A site built from β-strands asks a binder to solve two chemical problems at once: it must cover a fairly flat surface, and it must satisfy the polar groups that it buries. On GrlR, a negative regulator of type III secretion, here from Hyphomicrobiales, the site mixed glycines and aliphatic side chains with both acidic and basic residues.

The target sequence was: MKNGLYTIHIEMLDGVSGRNGGVMVLHEGTIRGGDNYFYYVGSYSFADGKWKGELINNEHTPSGGQRPLFGGREVGIGFSGTYDDDGAEVLATALAGKRSIRFRAVLKKLVES

The starting binder was a 124-residue nanobody: EVQLVESGGGLVQPGGSLRLSCAASRFTISEFALYWVRQAPGKGLEWVSEIMALTNYIKYPDSVKGRFTISRDNAKNTLYLQMNSLRPEDTAVYYCAAFNYFGDGDFGEPKEYRGQGTLVTVSS

Co-folded model of the target and the binder:
């Protein structure tokens, strides 16, 4: 898995939230990223074209009239998937209190670092 | 086969404390998100705490925050819930659960495992 800046494009599997996109930096097992309303802090590991990790998704800007993607507050997210030289795909689960929210995401590498 | 077994429930007076244990067998708890839920008589399940696998991020609902503490002991493969300042409304069957949100190493379906519960009664 290459260190770098990636776009992330999220599609909610439960149909509750709209589409979300953002950026994240992957660097030596750490995740840092964000979008208009949320930031992500986490960690990952990888081997043999497969990767997994966890991140915490937290609000930095009130989402204003939109339903928050994961309940509008700090949310833990676990994920696993595949990667190649150009990007990655994941299936992820957000732990949102009484329910889990599943979503799919695609990462595309913009800048290798 | 994977098993979770709760213990430590019982009868306690208001203001008292109990420590629940959840022993896991045939899986390693360090690879799972772990949580406690409870079900009061005639009510639905209520989430009362969770702890993530890798980051050890912990979350509580307001109803128990400051009174309940979730922890895990990976060496004993056991999850704990320390319950302090207990109130009559905490009376419920308490279940521990483990959730593999990484799947089975691929895009496989996430799986949840839940124990059979331990009864906590808070009454004078």
């Amino acid at each position: 898995m290459k260190n770098g800046l990636y776009t992330i494009h999220i599609e909610m599997l439960d149909g509750v939230s709209g589409r979300n996109g953002g950026v994240m930096v992957l660097h030596e097992g750490t995740i840092r990223g964000g979008d208009n309303y949320f930031y992500y802090v986490g960690s990952y590991s990888f081997a043999d074209g497969k990767w997994k990790g966890e991140l915490i998704n937290n609000e930095h800007t009130p989402s204003g009239g939109q339903r928050p993607l994961f309940g509008g507050r700090e949310v833990g997210i676990g994920f696993s998937g595949t990667y190649d030289d150009d990007g990655a795909e994941v299936l992820a689960t957000a732990l949102a209190g009484k329910r889990s929210i599943r979503f799919r995401a695609v990462l595309k590498k913009l800048v290798e670092s | 086969e994977v098993q979770l077994v709760e213990s430590g429930g019982g009868l306690v007076q208001p203001g008292g404390s109990l420590r629940l244990s959840c022993a896991a067998s045939r899986f390693t708890i360090s690879e799972f998100a772990l949580y406690w839920v409870r079900q009061a008589p005639g009510k639905g399940l209520e989430w009362v705490s969770e702890i993530m696998a890798l980051t050890n991020y912990i979350k509580y609902p307001d109803s128990v925050k400051g009174r309940f503490t979730i922890s895990r002991d990976n060496a004993k493969n056991t999850l704990y819930l320390q319950m302090n300042s207990l109130r009559p409304e905490d009376t419920a069957v308490y279940y521990c659960a483990a959730f593999n949100y990484f799947g089975d190493g691929d895009f496989g379906e996430p799986k949840e495992y839940r124990g059979q519960g331990t009864l906590v009664t808070v009454s004078s």

All structures and binding outcomes described here were computed, not measured. Residues were numbered sequentially along each chain, not by an antibody scheme. Each trial was made on, and compared with, the best design so far, called the working design.

In trial 1, M52E/L54I/F99W was predicted to reduce affinity. In the starting design, M52 of CDR2 lay against target E54, G76 and I77, binder L54 made a backbone hydrogen bond to target E54, and F99 of CDR3 covered target T93 and L95. The variant could not be placed reliably. A new carboxylate beside target E54 may have been repelled, although the mutations were not tested separately.

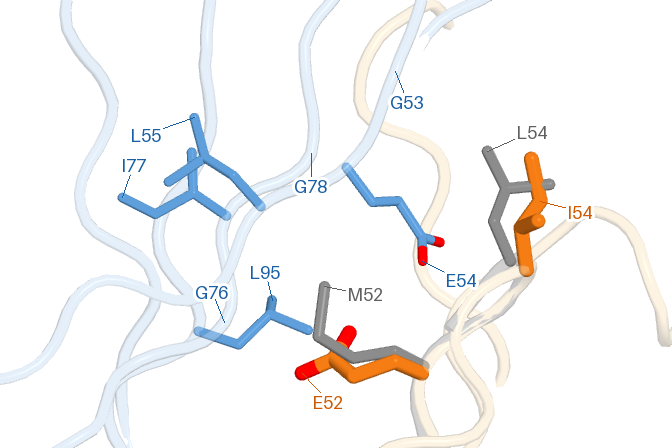
M52E and L54I are overlaid on the earlier pose near target E54, G76 and I77, with old side chains gray, new ones orange and target residues blue. Throughout, dashed lines are the polar contacts of just the one model drawn; some don't hold up in repeat predictions, and the text doesn't count them.

In trial 2, the L54M/Y57H variant paralleled the working design in predicted binding and was not kept. Binder M54 preserved the backbone bond and reached further, to target S43 and Y44. Like the tyrosine, H57 of CDR2 rested on target I56 and hydrogen-bonded to target E74, suggesting that either polar ring could serve.

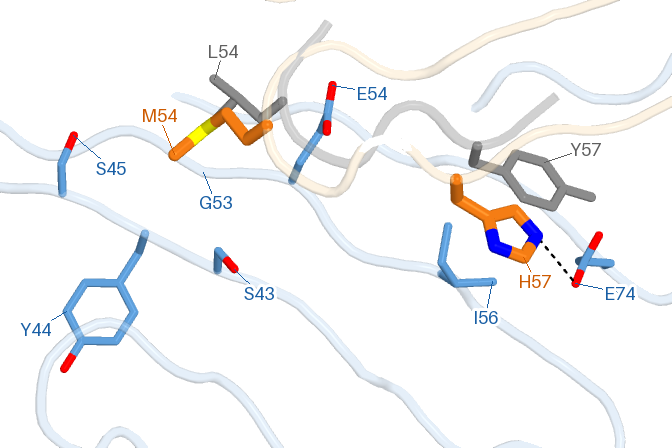
L54M and Y57H are shown with target S43, Y44, E54, I56 and E74.

Following M52R/L54H in trial 3, the modelled complex was less stable. Two hydrophobic side chains that had flanked target E54 became polar, and no dependable structure emerged. Variants with either charge at binder position 52 had now lost ground, hinting that packing mattered more there than charge pairing.

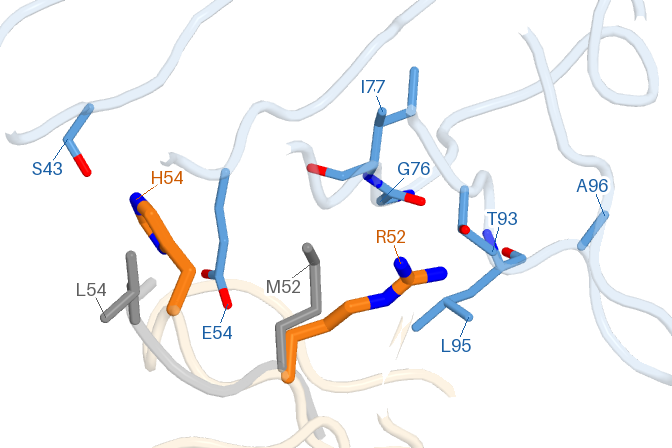
M52R and L54H are overlaid on the earlier pose near target S43, E54, G76 and I77.

After E50L/E109D in trial 4, the binder showed about the same predicted affinity as the working design, which was retained. E50 of CDR2 had leaned on target L95, whereas leucine only grazed it. In CDR3, the shorter aspartate gave up the salt bridge from E109 to target R102, so that bridge appeared dispensable.

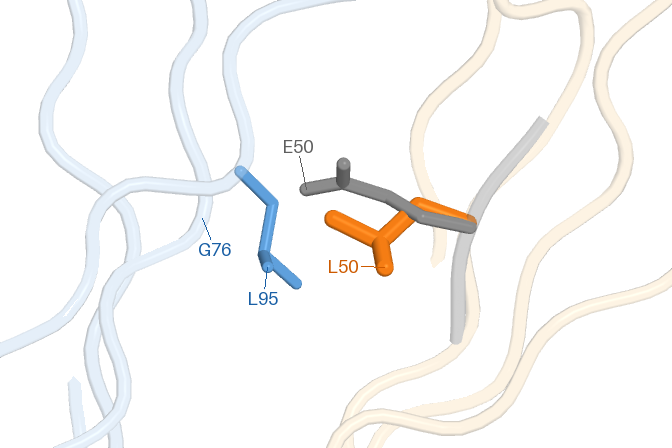
E50L is shown near target G76 and L95, with the old binder overlaid on the new pose.

The Y101R/F102G/D106S variant of trial 5 was predicted to be a weaker binder. In CDR3, Y101 had hydrogen-bonded to target E54, F102 had covered target K52, G53 and E54, and both F102 and D106 had made backbone bonds to target S80. The variant's placement was uncertain, but exchanging a ring for glycine plausibly removed packing and loosened the loop.

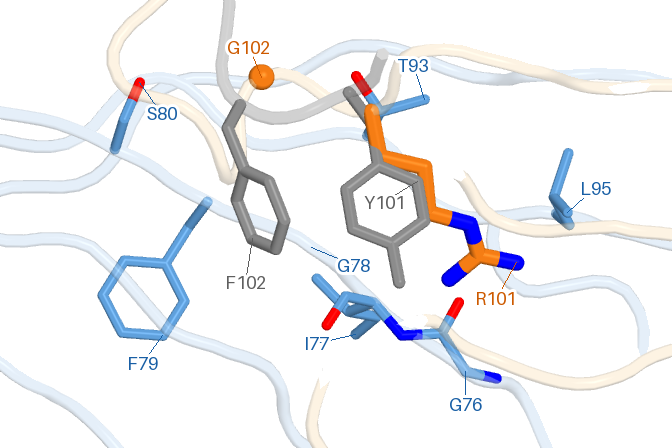
Y101R and F102G are shown with target G76 to S80, T93 and L95.

In trial 6, the prediction for A33L/T55K was reduced affinity. A33 of CDR1 had sat at the edge of target L95, and T55 of CDR2 had hydrogen-bonded to target E54 through both backbone and side chain. Lysine offered a complementary charge but removed the hydroxyl. Without a trustworthy model of the complex, neither mutation could be singled out.

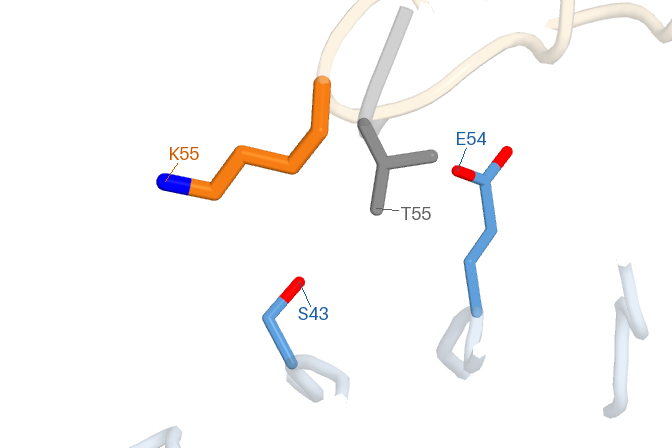
T55K is overlaid on the earlier pose beside target S43 and E54.

In trial 7, M52I/F102L underperformed the working design in computed binding. Both original residues had lain over glycine-containing strands of the target, and the variant found no well-defined position. Because both replacements were hydrophobic, shape may have been the difficulty: isoleucine branches near the backbone, and leucine lacks a flat face.

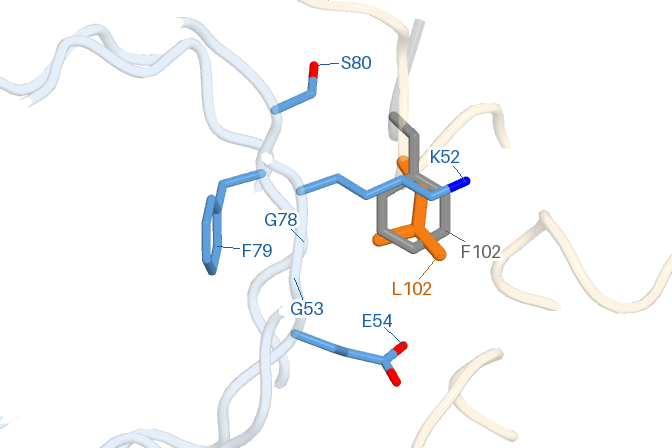
F102L is shown with target K52 to E54 and G78 to S80.

Following M52Y/T55Y in trial 8, the complex was predicted to be less stable. The flexible methionine and small threonine had both engaged target E54. Two large rings may have crowded this part of CDR2, although the model was too uncertain to show their contacts.

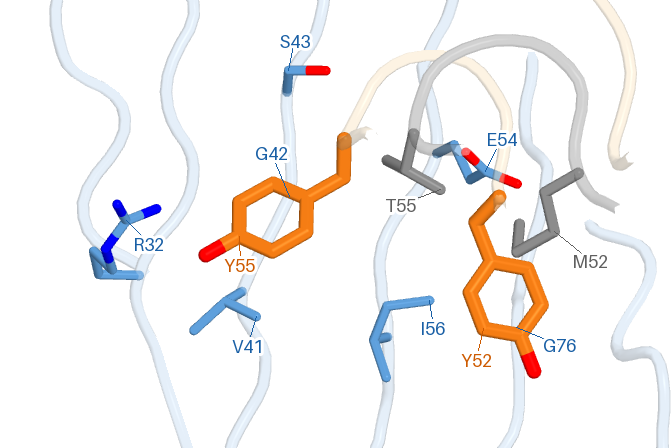
M52Y and T55Y are shown with target S43, E54, I56 and G76.

After K59H/E109Q in trial 9, the binder showed a loss in predicted affinity. K59 of CDR2 had donated a hydrogen bond to the backbone of target E74, and binder E109 had paired with target R102. No reliable arrangement was found for the variant. Trial 4 had tolerated loss of the salt bridge, which cast tentative suspicion on the histidine.

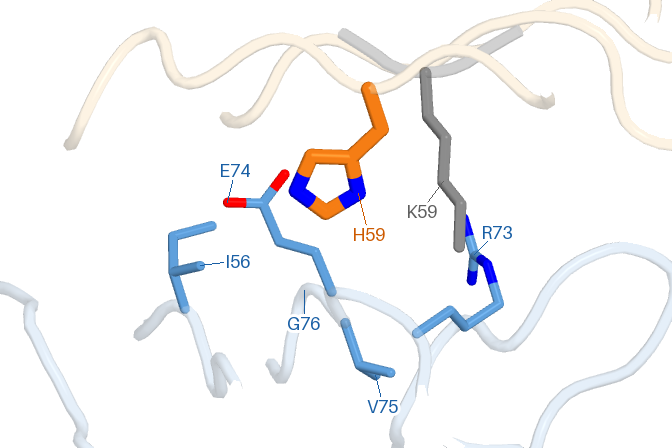
K59H is shown with target I56 and R73 to G76.

The K59I/F99L variant of trial 10 was predicted to be a stronger binder and became the working design. Binder I59 traded the hydrogen bond to target E74 for nonpolar contact with target I56. The smaller L99 still met target L95, which binder Y35 now touched and Y101 no longer did. A better hydrophobic fit was a possible cause, but neither mutation could be credited alone.

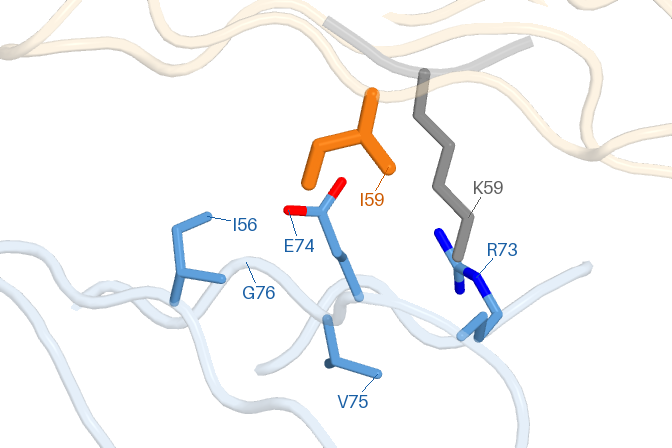
K59I is shown with target I56 and R73 to G76.

In trial 11, T55R/F107R was computed to lower affinity. Binder R55 lost the threonine's hydrogen bonds to target E54. In CDR3, F107 had rested on target G81 and L91, whereas arginine only brushed L91. The long cationic side chains apparently replaced neither the short-range polar contact nor the hydrophobic one.

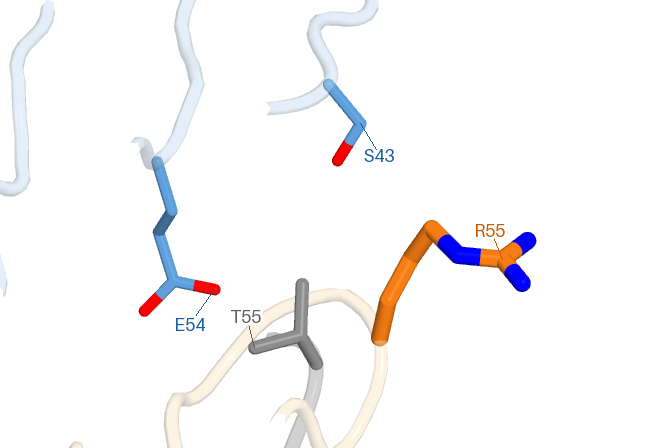
T55R is shown beside target S43 and E54.

In trial 12, the A33F/Y57I variant fell far short of the working design in predicted binding. Isoleucine could not reproduce the side-chain hydrogen bond from binder Y57 to target E74, and the complex was poorly defined. As in trial 6, a larger residue at binder position 33 may also have lacked room near target L95.

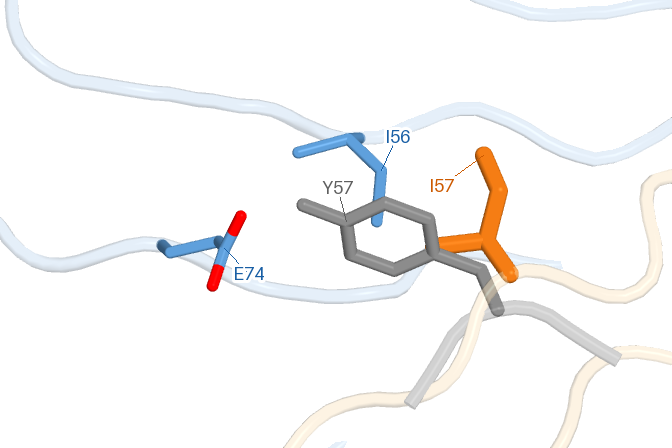
Y57I is shown beside target I56 and E74.

Following E50W/M52R/I59V in trial 13, the modelled complex was far less stable. These CDR2 positions had together contacted target L95, E54, I56 and G76, and the variant could not be positioned with confidence. Added bulk at binder position 50 and a partly buried charge at 52 were both plausible causes.

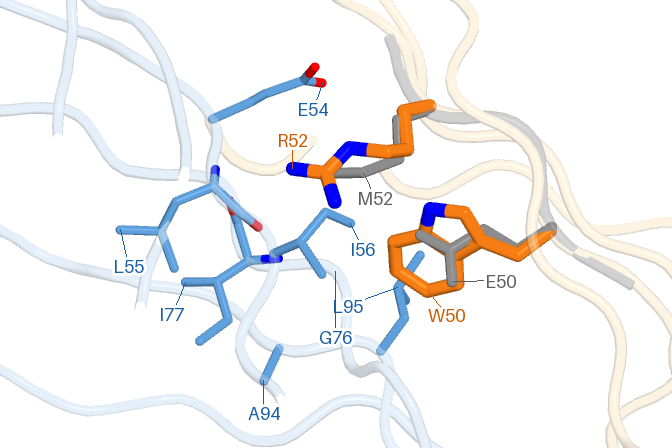
M52R and E50W are overlaid on the earlier pose near target E54, I56, G76 and L95.

After A53L/Y101R in trial 14, the binder lost predicted affinity. L53 of CDR2 kept the backbone bond to target E54, and binder R101 formed a salt bridge with that glutamate. However, the tyrosine's contact with target T93 disappeared, as did a hydrogen bond from binder T55 and the packing of L99 and F107 against target L95 and L91. The new ion pair seemingly did not repay these losses.

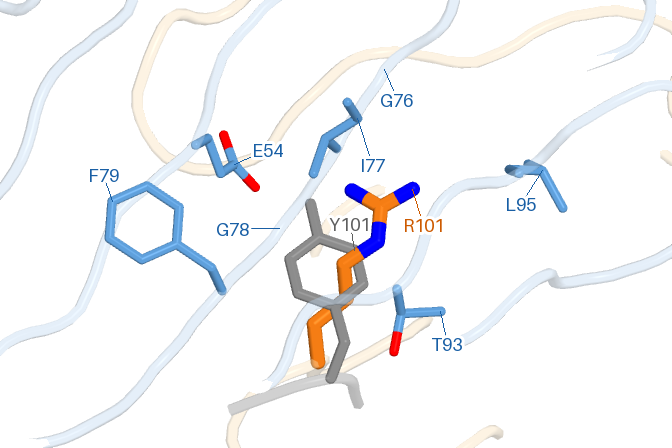
Y101R is shown with target E54, G78, T93 and L95.

The I59K/G103V variant of trial 15 was a stronger binder in the prediction and was carried forward. The restored K59 again bonded to the backbone of target E74. V103 of CDR3 lightly touched target S80, where glycine had made no steady contact. Elsewhere, binder E31 gained a salt bridge to target K52, and M52 and Y101 replaced Y35 and L99 against target L95. Valine may have stiffened the loop, since its direct contact explained little.

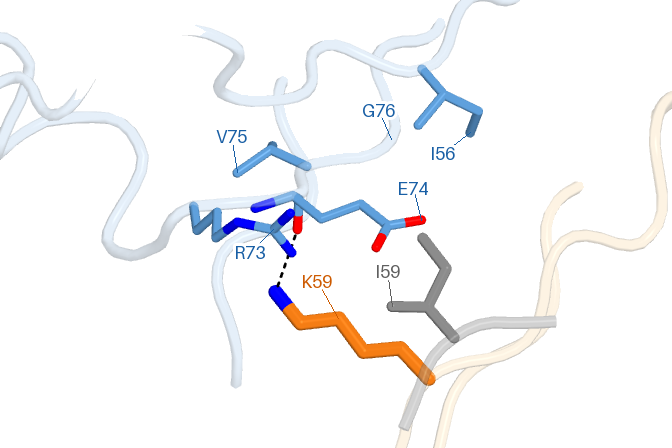
I59K is shown with target I56 and R73 to G76.

In trial 16, K59I/Y101K/D104E was predicted to enhance affinity greatly, and the variant became the working design. Binder K101 gave up the tyrosine's hydrogen bond to target E54 but still lay across target G78 and T93, adding a hydrogen bond to the backbone of G76 and a backbone bond to T93. A slender chain with a terminal donor may suit a strand left exposed by glycines. Binder I59 now pressed against target E74 instead of bonding to it, and E104 of CDR3 lost the aspartate's marginal contacts with target S80 and L91. Framework L45 also reached target K98. The share of each mutation remained unresolved.

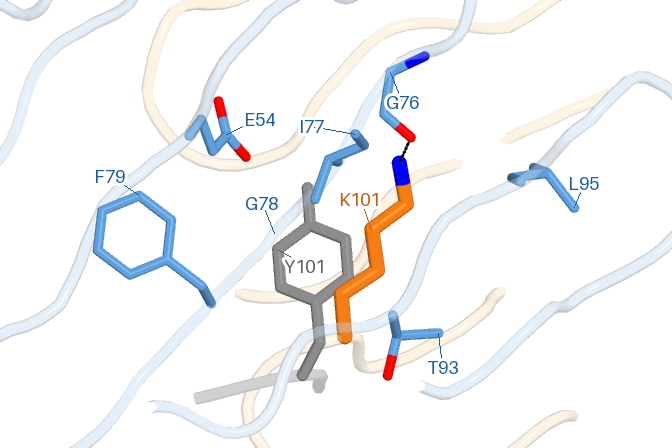
Y101K is shown with target E54, G76, G78 and T93.

In trial 17, L54N/D106E underperformed the working design by a wide margin in modelled binding. Binder N54 kept the backbone bond to target E54 but lost the leucine's packing against target K52 and G53. Binder E106 lost the backbone bond that D106 had by then formed with target R102. Either loss could have mattered, even though the second mutation preserved charge.

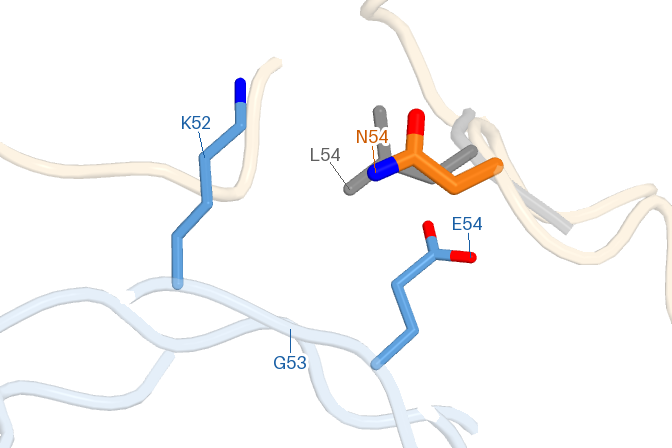
L54N is shown with target K52, G53 and E54.

Following A53P/Y57V/K101Y in trial 18, the predicted complex was far less stable. Binder P53, lacking an amide hydrogen, lost the backbone bond to target E54, while V57 kept contact with target I56 but not E74. The salt bridge from binder E31 also broke. Binder Y101 retained the lysine's hydrogen bonds to target G76 and T93, so those bonds were not unique to lysine, and the CDR2 mutations were the likelier cause.

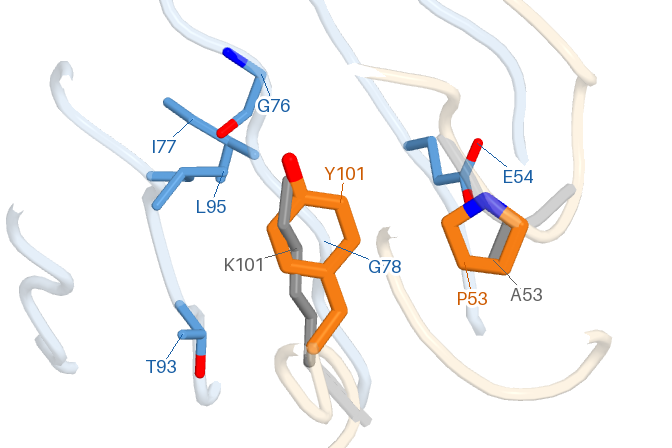
K101Y and A53P are shown with target E54, G76 to G78 and T93.

After A53F/I59Y/V103A in trial 19, the binder showed a large loss in expected affinity. Binder A53 and I59 had sat against target E54 and E74, where rings may have been too bulky. V103 had by then gained a backbone bond to target S80 and contact with target L91, which alanine would reach less easily. No credible structure was obtained to distinguish these explanations.

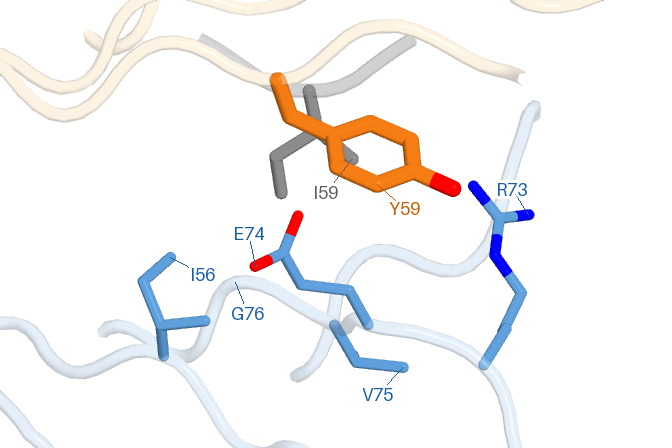
I59Y is shown with target I56 and R73 to G76.

The best design overall came from trial 16. It carried K59I/F99L/Y101K/G103V/D104E and was predicted to bind far better than the starting nanobody.

Its sequence was: EVQLVESGGGLVQPGGSLRLSCAASRFTISEFALYWVRQAPGKGLEWVSEIMALTNYIIYPDSVKGRFTISRDNAKNTLYLQMNSLRPEDTAVYYCAALNKFVEGDFGEPKEYRGQGTLVTVSS

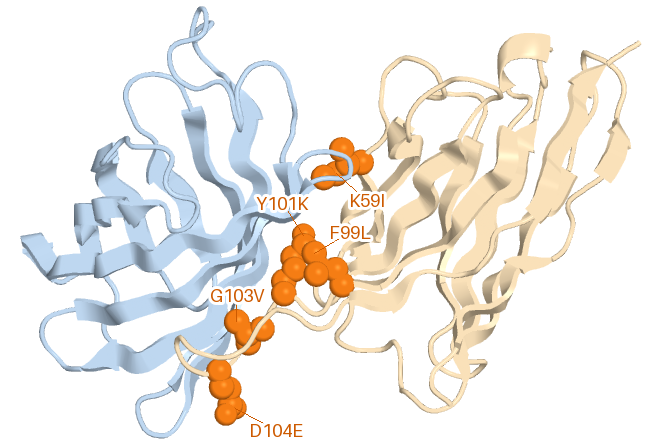
The final complex is shown with the target pale blue, the binder pale orange and the side chains that differ from the start as orange spheres.

Taken together, the predictions favored a binder that hydrogen-bonded closely to the target's strands and covered them with well-fitted side chains. In CDR2, this meant a small residue with a free backbone amide at position 53 and threonine at 55, both engaging target E54. These were supported by methionine at binder position 52, leucine or methionine at 54, and a polar ring at 57 that reached target I56 and E74. Binder position 59 accepted isoleucine or lysine, each of which appeared in an improved design.

In CDR3, the favored combination placed leucine at 99 against target L95, lysine at 101 and phenylalanine at 102 around target G78, and valine at 103 against target L91. Backbone bonds ran from binder V103 to target S80 and from binder D106 and G108 to target R102. Binder E104 made no steady contact, and the E109 salt bridge appeared unnecessary.

The predictions disfavored variants with charge at binder position 52, added bulk at 33, 53 or 55, proline at 53, asparagine or histidine at 54, aliphatic residues at 57, or no ring at 102. Every variant that placed arginine near target E54 also fared worse, despite the complementary charge. Because all trials combined mutations, these preferences were inferences from groups of changes rather than isolated effects.